Target, a bacterial response regulatory domain-containing protein: MARKILIVDDEPSITVPLKFLMEQNRFDVMVVHSGEDALTAIEVFEPDLVLLDVMLPAVDGFQVCQSLRENPLRKNLKIVFLSAMTRDLDIAKGNTLGADAYITKPFSNAEVVRQVKDLLSG

Starting binder, a nanobody: QVQLQESGGGLVQAGGSLRLSCAASGRTDGIIFLAWFRQTPGKEREFVAAIHWVLGLLLYADSVKGRLTISRGNAKNTVSLQMNVLKPDDTAVYYCAAKIVQGGRPKRYWGQGTQVTVSS

Structure prediction before any mutation:
Amino acid sequence: MARKILIVDDEPSITVPLKFLMEQNRFDVMVVHSGEDALTAIEVFEPDLVLLDVMLPAVDGFQVCQSLRENPLRKNLKIVFLSAMTRDLDIAKGNTLGADAYITKPFSNAEVVRQVKDLLSG
Amino acid sequence: QVQLQESGGGLVQAGGSLRLSCAASGRTDGIIFLAWFRQTPGKEREFVAAIHWVLGLLLYADSVKGRLTISRGNAKNTVSLQMNVLKPDDTAVYYCAAKIVQGGRPKRYWGQGTQVTVSS
């Protein structure tokens, strides 16, 4: 069974090619466009890993990550930020909230694939 | 035990409308979501729409946004799917799904399905 990737980003210029890239790497992919949609999608899709933008309308990516980590049933869910927020304080906040990795935009396809595979392979 | 009962399927002309309903019964304390999926022969089940039962948030597949509307039904633990401007591509078996916490653990349940057929 293919591992499941949830992409949470409101920019089609990110989500369209990223979905294609993950599917080329044999992942099962769902895309949602807001933090609120992500909260429902996680229950419905049951992903193994979330690629999570920080800058989302209303419920931002930090809030999504915090909500997910407050549920002990999700301790094994891999959370990877993909964010244009590159200051050390932003990256430290992501780590403090329990993200497994933080990838800054712009990113290379190879870097994202490598991070995803490393986190899911054990 | 949990049971999901779908109703409202049928045959309809393209451009028409149908309203599906699903009622959850049995041990239904702890519902996390109620949702609709659909399946055409030879393909895997496809997500259509969901309501997060605790948060009240709605989620739609991109393919159905603007045409299909999920809502809580009038009866307890009931969800409806209003399907407008139906196309032949909407032909599928529509399944109700639920995720419910029982004994501290979430479990997924499926209904038997209801056929929707959209003729051209």

The site centres on the target's helix from Glu36 to Val44, flanked by a strand and loops. Residues are numbered sequentially along each chain, without an antibody numbering scheme. All structures and binding effects here are computed, not measured. Each round mutates the best design so far, called the reference.

Q: Is Phe33Val predicted to be better, worse or the same for binding?

A: Better, so it carries forward. In CDR1, valine lies against the target's Glu43 and Val44 as phenylalanine does, and binder Lys99 now nestles against Glu43 too. The smaller side chain may ease crowding.

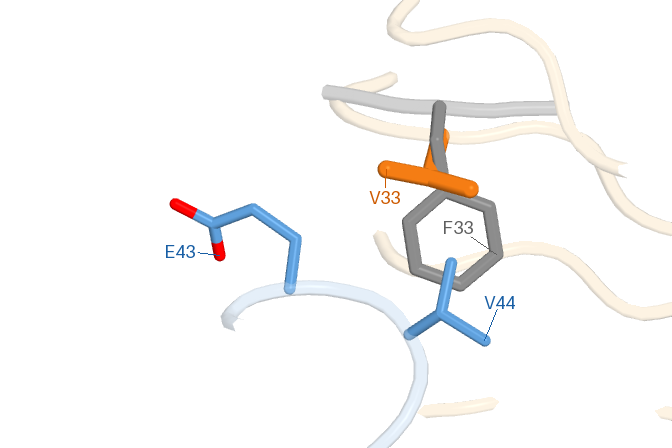
Phe33Val beside target Glu43 and Val44, with the old side chain gray, the new one orange and target residues blue. Each close-up shows one of several predicted models, with close polar atoms joined by dashes; the discussion ignores those that don't recur across predictions.

Q: Does Ala50Thr leave the target more firmly bound in the model?

A: No, less firmly, and alanine stays. This CDR2 alanine only grazes target Thr40 and Val44. Threonine presses on Val44, but binder Leu55 and Leu57 lose target Leu39, and binder Asp62 loses its hydrogen bond to target His33. The extra bulk may displace the loop.

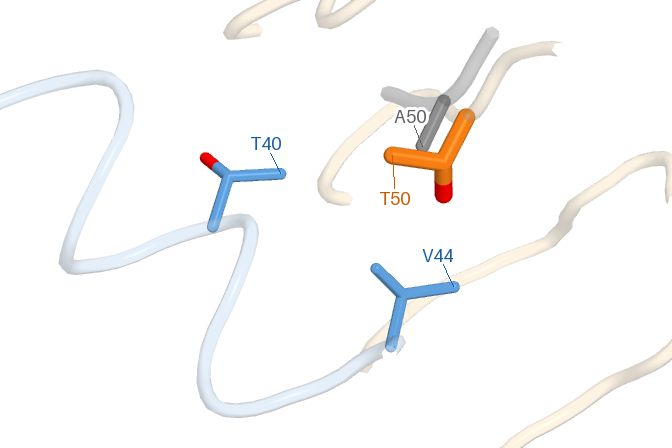
Ala50Thr with target Thr40 and Val44.

Q: Do Ala50Ser, Leu58Phe and Gly104Ala compromise predicted binding?

A: Yes, severely, and they are dropped. Old and new residues alike only brush the target. Binder Leu57 loses target Leu39, but the contacts hardly explain so large a fall.

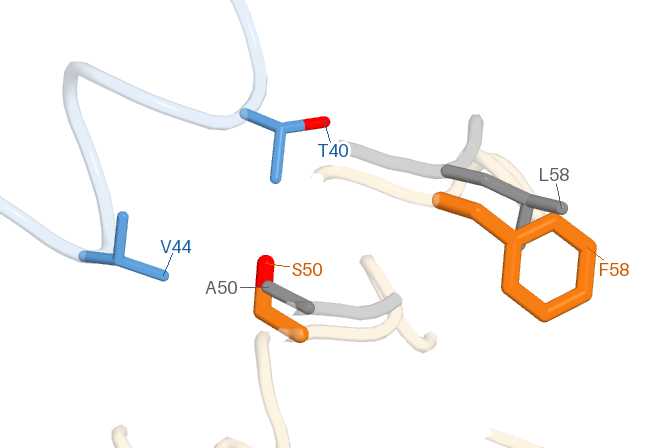
Ala50Ser and Leu58Phe with target Thr40 and Val44.

Q: Following His52Arg, how does modelled binding compare with the reference?

A: It is worse, so histidine stays. Either CDR2 residue rests on target Thr40, but with arginine, binder Leu55 and Leu57 lose their packing on the helix. The longer side chain may push its neighbours away.

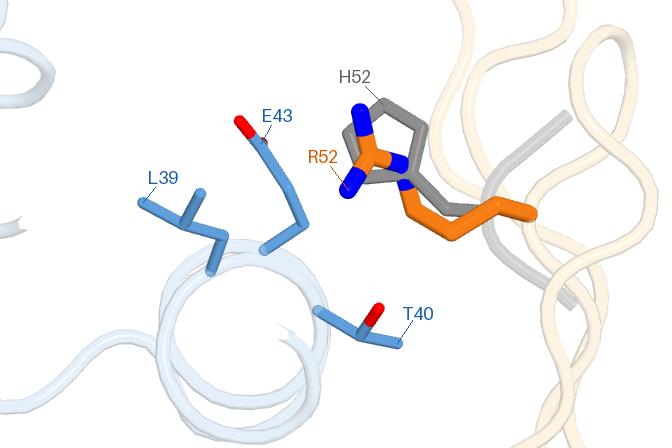
His52Arg with target Leu39, Thr40 and Glu43.

Q: Do Ile32Val, Ala50Gly and Leu57Ile raise predicted affinity?

A: No, it is about unchanged, and the reference stands. Val32 keeps target Glu43, while Gly50 loses a faint touch on Val44. Ile57 keeps Glu36 and Leu39 and adds a backbone hydrogen bond to Thr40.

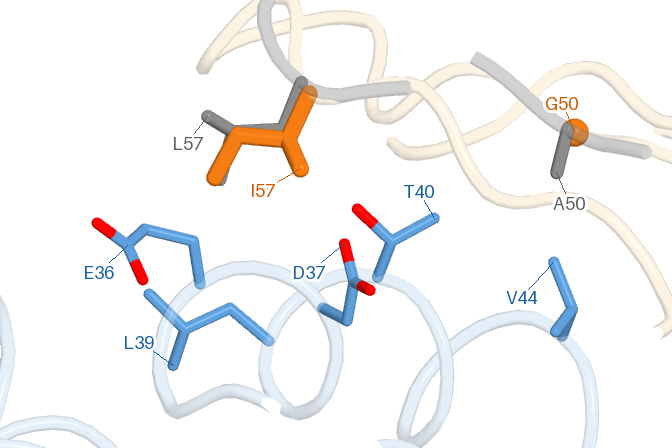
Leu57Ile and Ala50Gly with target Glu36, Asp37, Leu39, Thr40 and Val44.

Q: Should we worry about Leu57Lys, Leu59Asp and Gly104Pro?

A: Yes, predicted binding is far worse, and they are discarded. The model cannot place this variant reliably. Leu59 normally covers target Asp37, Thr40 and Ala41, where aspartate might be repelled by Asp37, but any of the mutations could contribute.

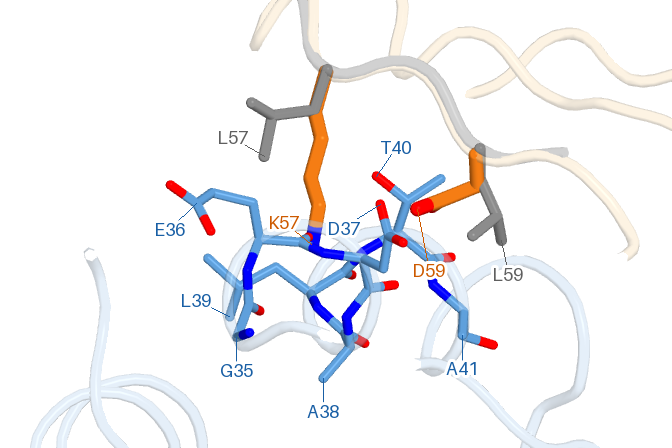
Leu59Asp and Leu57Lys laid onto the earlier design's pose, along target Gly35 to Ala41.

Q: Is Leu58Phe alone predicted to be better, worse or the same?

A: About the same, so leucine stays. Both side chains merely skim target Asp37. The third round's loss therefore probably involves Ala50Ser, Gly104Ala or the combination.

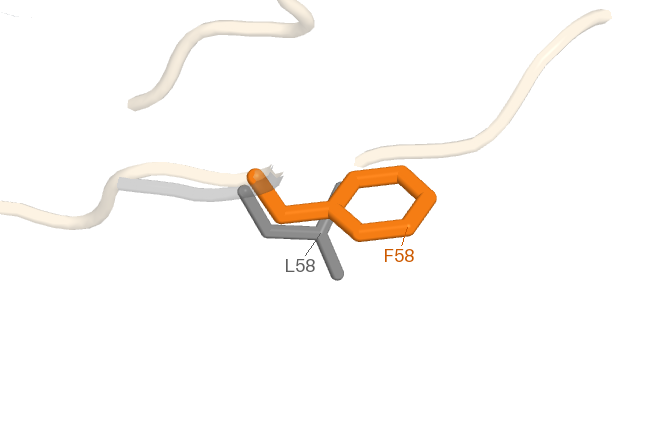
Leu58Phe, with no target residue close enough to draw.

Q: Does Leu57Asn give a firmer computed hold?

A: Yes, and it joins the reference. Leucine lies on target Glu36 and Leu39. Asparagine gives up Leu39 but stays against Glu36, hydrogen bonding to its backbone and to Asp37 and Thr40. A neutral amide seems to suit this polar, acidic patch, even though binder Asp62 loses its bond to target His33.

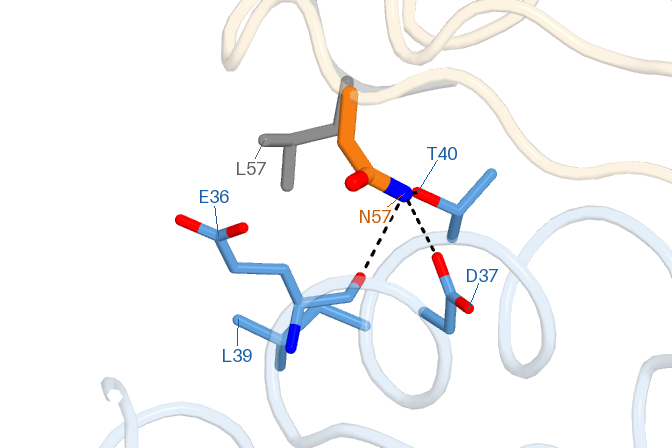
Leu57Asn with target Glu36, Asp37, Leu39 and Thr40.

Q: Do Leu34Met, Val54Ser and Asn57His compromise predicted binding?

A: No, they roughly match the reference and are not kept. Binder positions 34 and 54 make no lasting contact either way. His57 retains target Glu36 packing and the Asp37 bond. Its lost bonds may be offset as binder Asp62 regains target His33.

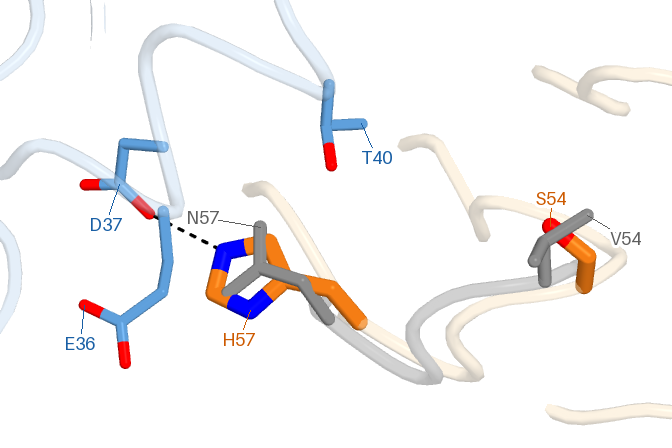
Asn57His and Val54Ser with target Glu36, Asp37 and Thr40.

Q: After Asn57Glu, Leu59Phe and Gly104Ala, how does modelled binding compare?

A: It is far worse, and the reference stands. No trustworthy pose emerges. Glu57 would bring negative charge to target Glu36 and Asp37, and Phe59 might crowd the helix, but neither is tested alone.

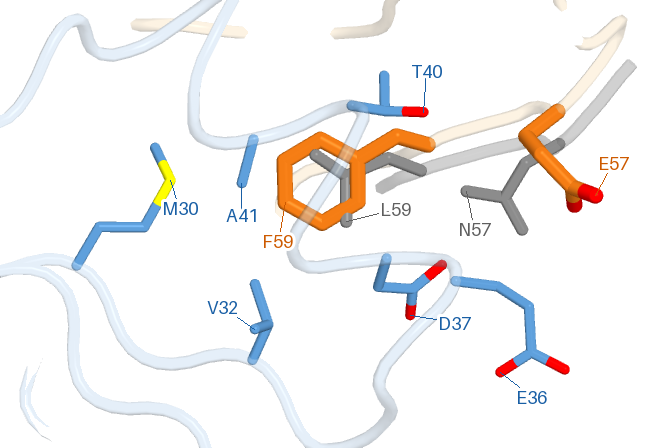
Leu59Phe and Asn57Glu with target Met30, Val32, Glu36, Asp37, Thr40 and Ala41.

Q: Do Leu55Asp, Leu58Ile and Gly104Leu bring a predicted affinity gain?

A: No, it stays about level, and they are left behind. Asp55 gives up leucine's contact with target Leu39, suggesting that contact is dispensable. Binder positions 58 and 104 remain at the fringes of target Asp37 and Leu73.

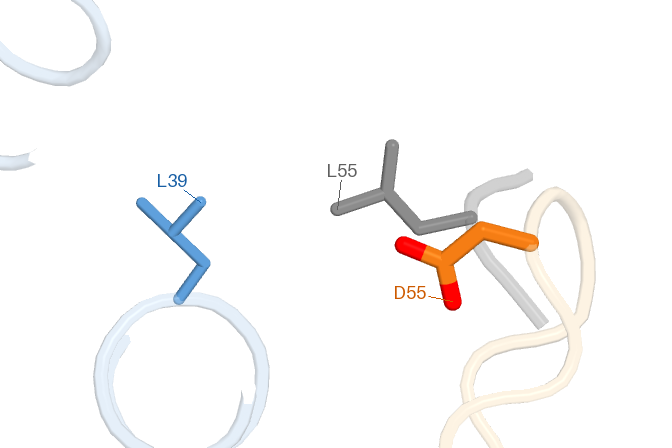
Leu55Asp with target Leu39.

Q: Are Asn57His, Leu58Pro and Ile100Leu cause for concern?

A: No, predicted binding scarcely moves, and the reference stays. Like asparagine, histidine sits against target Glu36 and hydrogen bonds with Asp37 and Thr40, the latter through its own backbone. Binder positions 58 and 100 still make little or no contact.

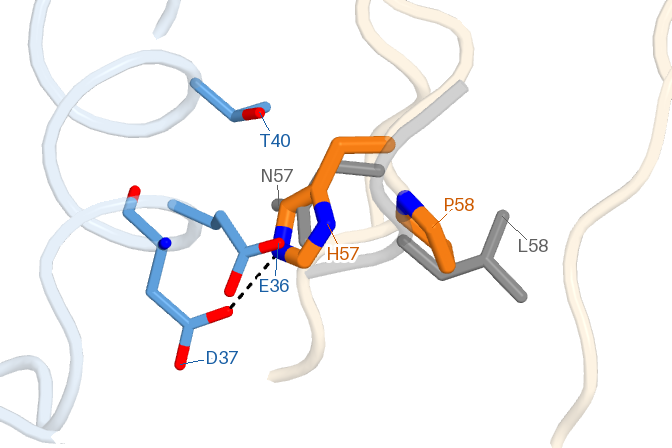
Asn57His and Leu58Pro with target Glu36, Asp37 and Thr40.

Q: Are Leu55Ser, Asn57Thr and Leu59Phe predicted to be better, worse or the same?

A: Far worse, and they are dropped. With no reliable pose, new contacts cannot be read. All three replace CDR2 residues that touch the target helix. Leu59Phe recurs from the tenth round, making it a suspect without isolating it.

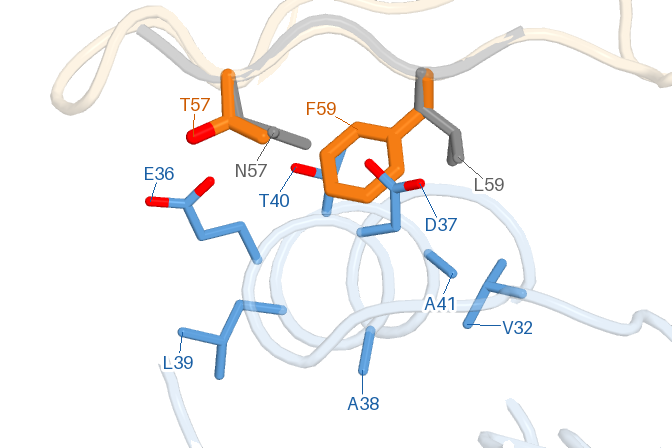
Leu59Phe and Asn57Thr laid onto the earlier design's pose, with target Val32 and Glu36 to Ala41.

Q: Do Val101Gln, Pro106Phe and Arg108Trp tighten the modelled grip?

A: Yes, and all three CDR3 mutations carry forward. Where valine has no stable contact, Gln101 hydrogen bonds to target Asn71 and leans on Leu73. Phe106 extends proline's Leu73 contact to Arg74. Trp108 trades arginine's backbone bonds and Glu46 salt bridge for packing on Val44 and a hydrogen bond to Glu46. Together they may cover this end of the site better, although binder Phe37 loses target Val44 and binder Phe47 loses Met30.

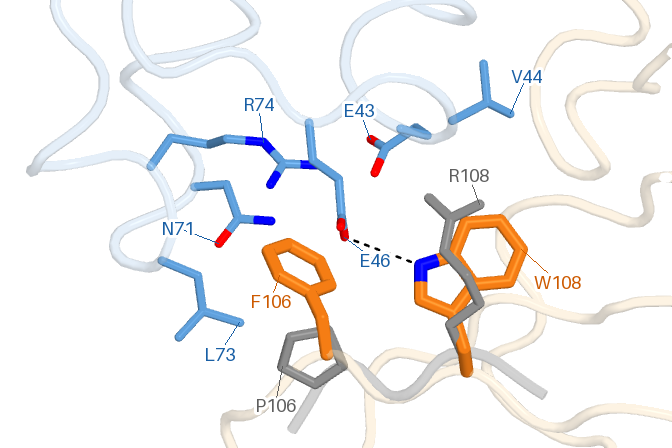
Arg108Trp and Pro106Phe with target Glu43, Val44, Glu46, Asn71, Leu73 and Arg74.

Q: Do Leu59Met, Phe106Leu and Trp108Glu compromise predicted binding?

A: Yes, so they are not kept. Met59 adds target Val44 to leucine's contacts, but Leu106 loses Arg74, and Glu108 loses Val44 and Glu46, perhaps through charge repulsion. Binder Lys99 also loses its salt bridge to target Glu43, and Gln101 its bond to Asn71.

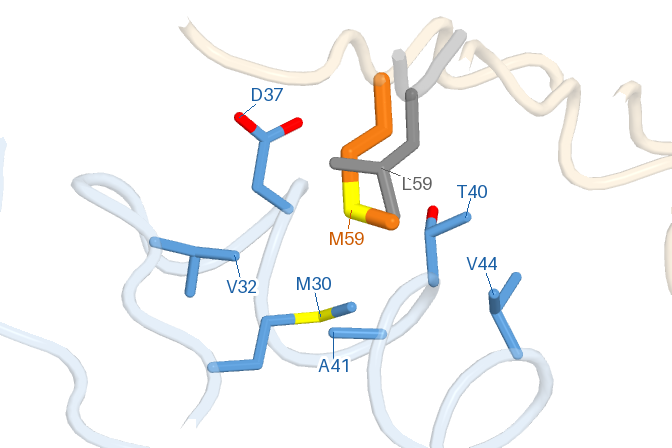
Leu59Met with target Met30, Val32, Asp37, Thr40, Ala41 and Val44.

Q: Following Val54Ala, Gly56Asn and Ile100Phe, how does modelled binding compare?

A: It is better, and they are kept. None of these CDR2 and CDR3 positions holds a steady target contact before or after, so contacts do not explain the gain.

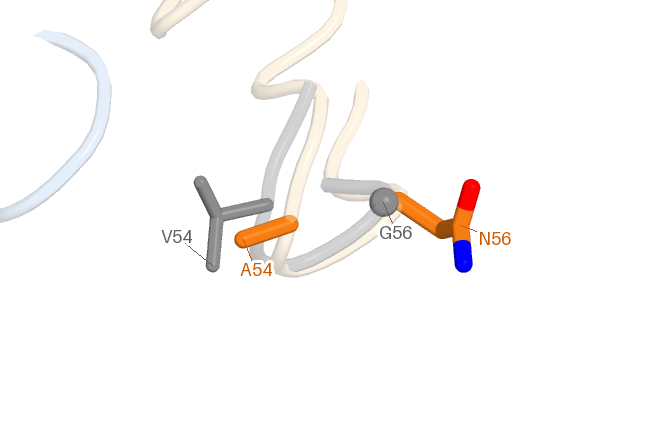
Val54Ala and Gly56Asn, with no target residue close enough to draw.

That variant is the best overall, with a confidently modelled interface and predicted binding far better than the starting design's.

Final binder: QVQLQESGGGLVQAGGSLRLSCAASGRTDGIIVLAWFRQTPGKEREFVAAIHWALNNLLYADSVKGRLTISRGNAKNTVSLQMNVLKPDDTAVYYCAAKFQQGGRFKWYWGQGTQVTVSS

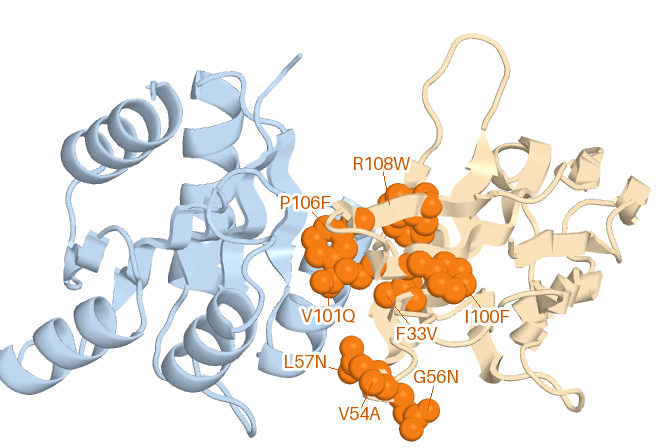
The final complex, target pale blue and binder pale orange, with side chains that differ from the start as orange spheres.

Along the target helix, the predictions favor a compact valine at binder position 33 against Glu43, histidine at 52 on Thr40, and leucine at 59 across Asp37, Thr40 and Ala41. Position 57 does best with a neutral hydrogen-bonding side chain facing Glu36, Asp37 and Thr40: asparagine, with histidine apparently comparable. In CDR3, they favor Lys99 pairing with target Glu43 and Glu46, and the combination of polar Gln101 with aromatic Phe106 and Trp108, spanning Val44, Glu46 and the loop from Asn71 to Arg74.

They disfavor added bulk at binder positions 50 and 52. Charges at 57, an acid at 108 and replacements for Leu59 also look risky, though these appear only alongside other mutations.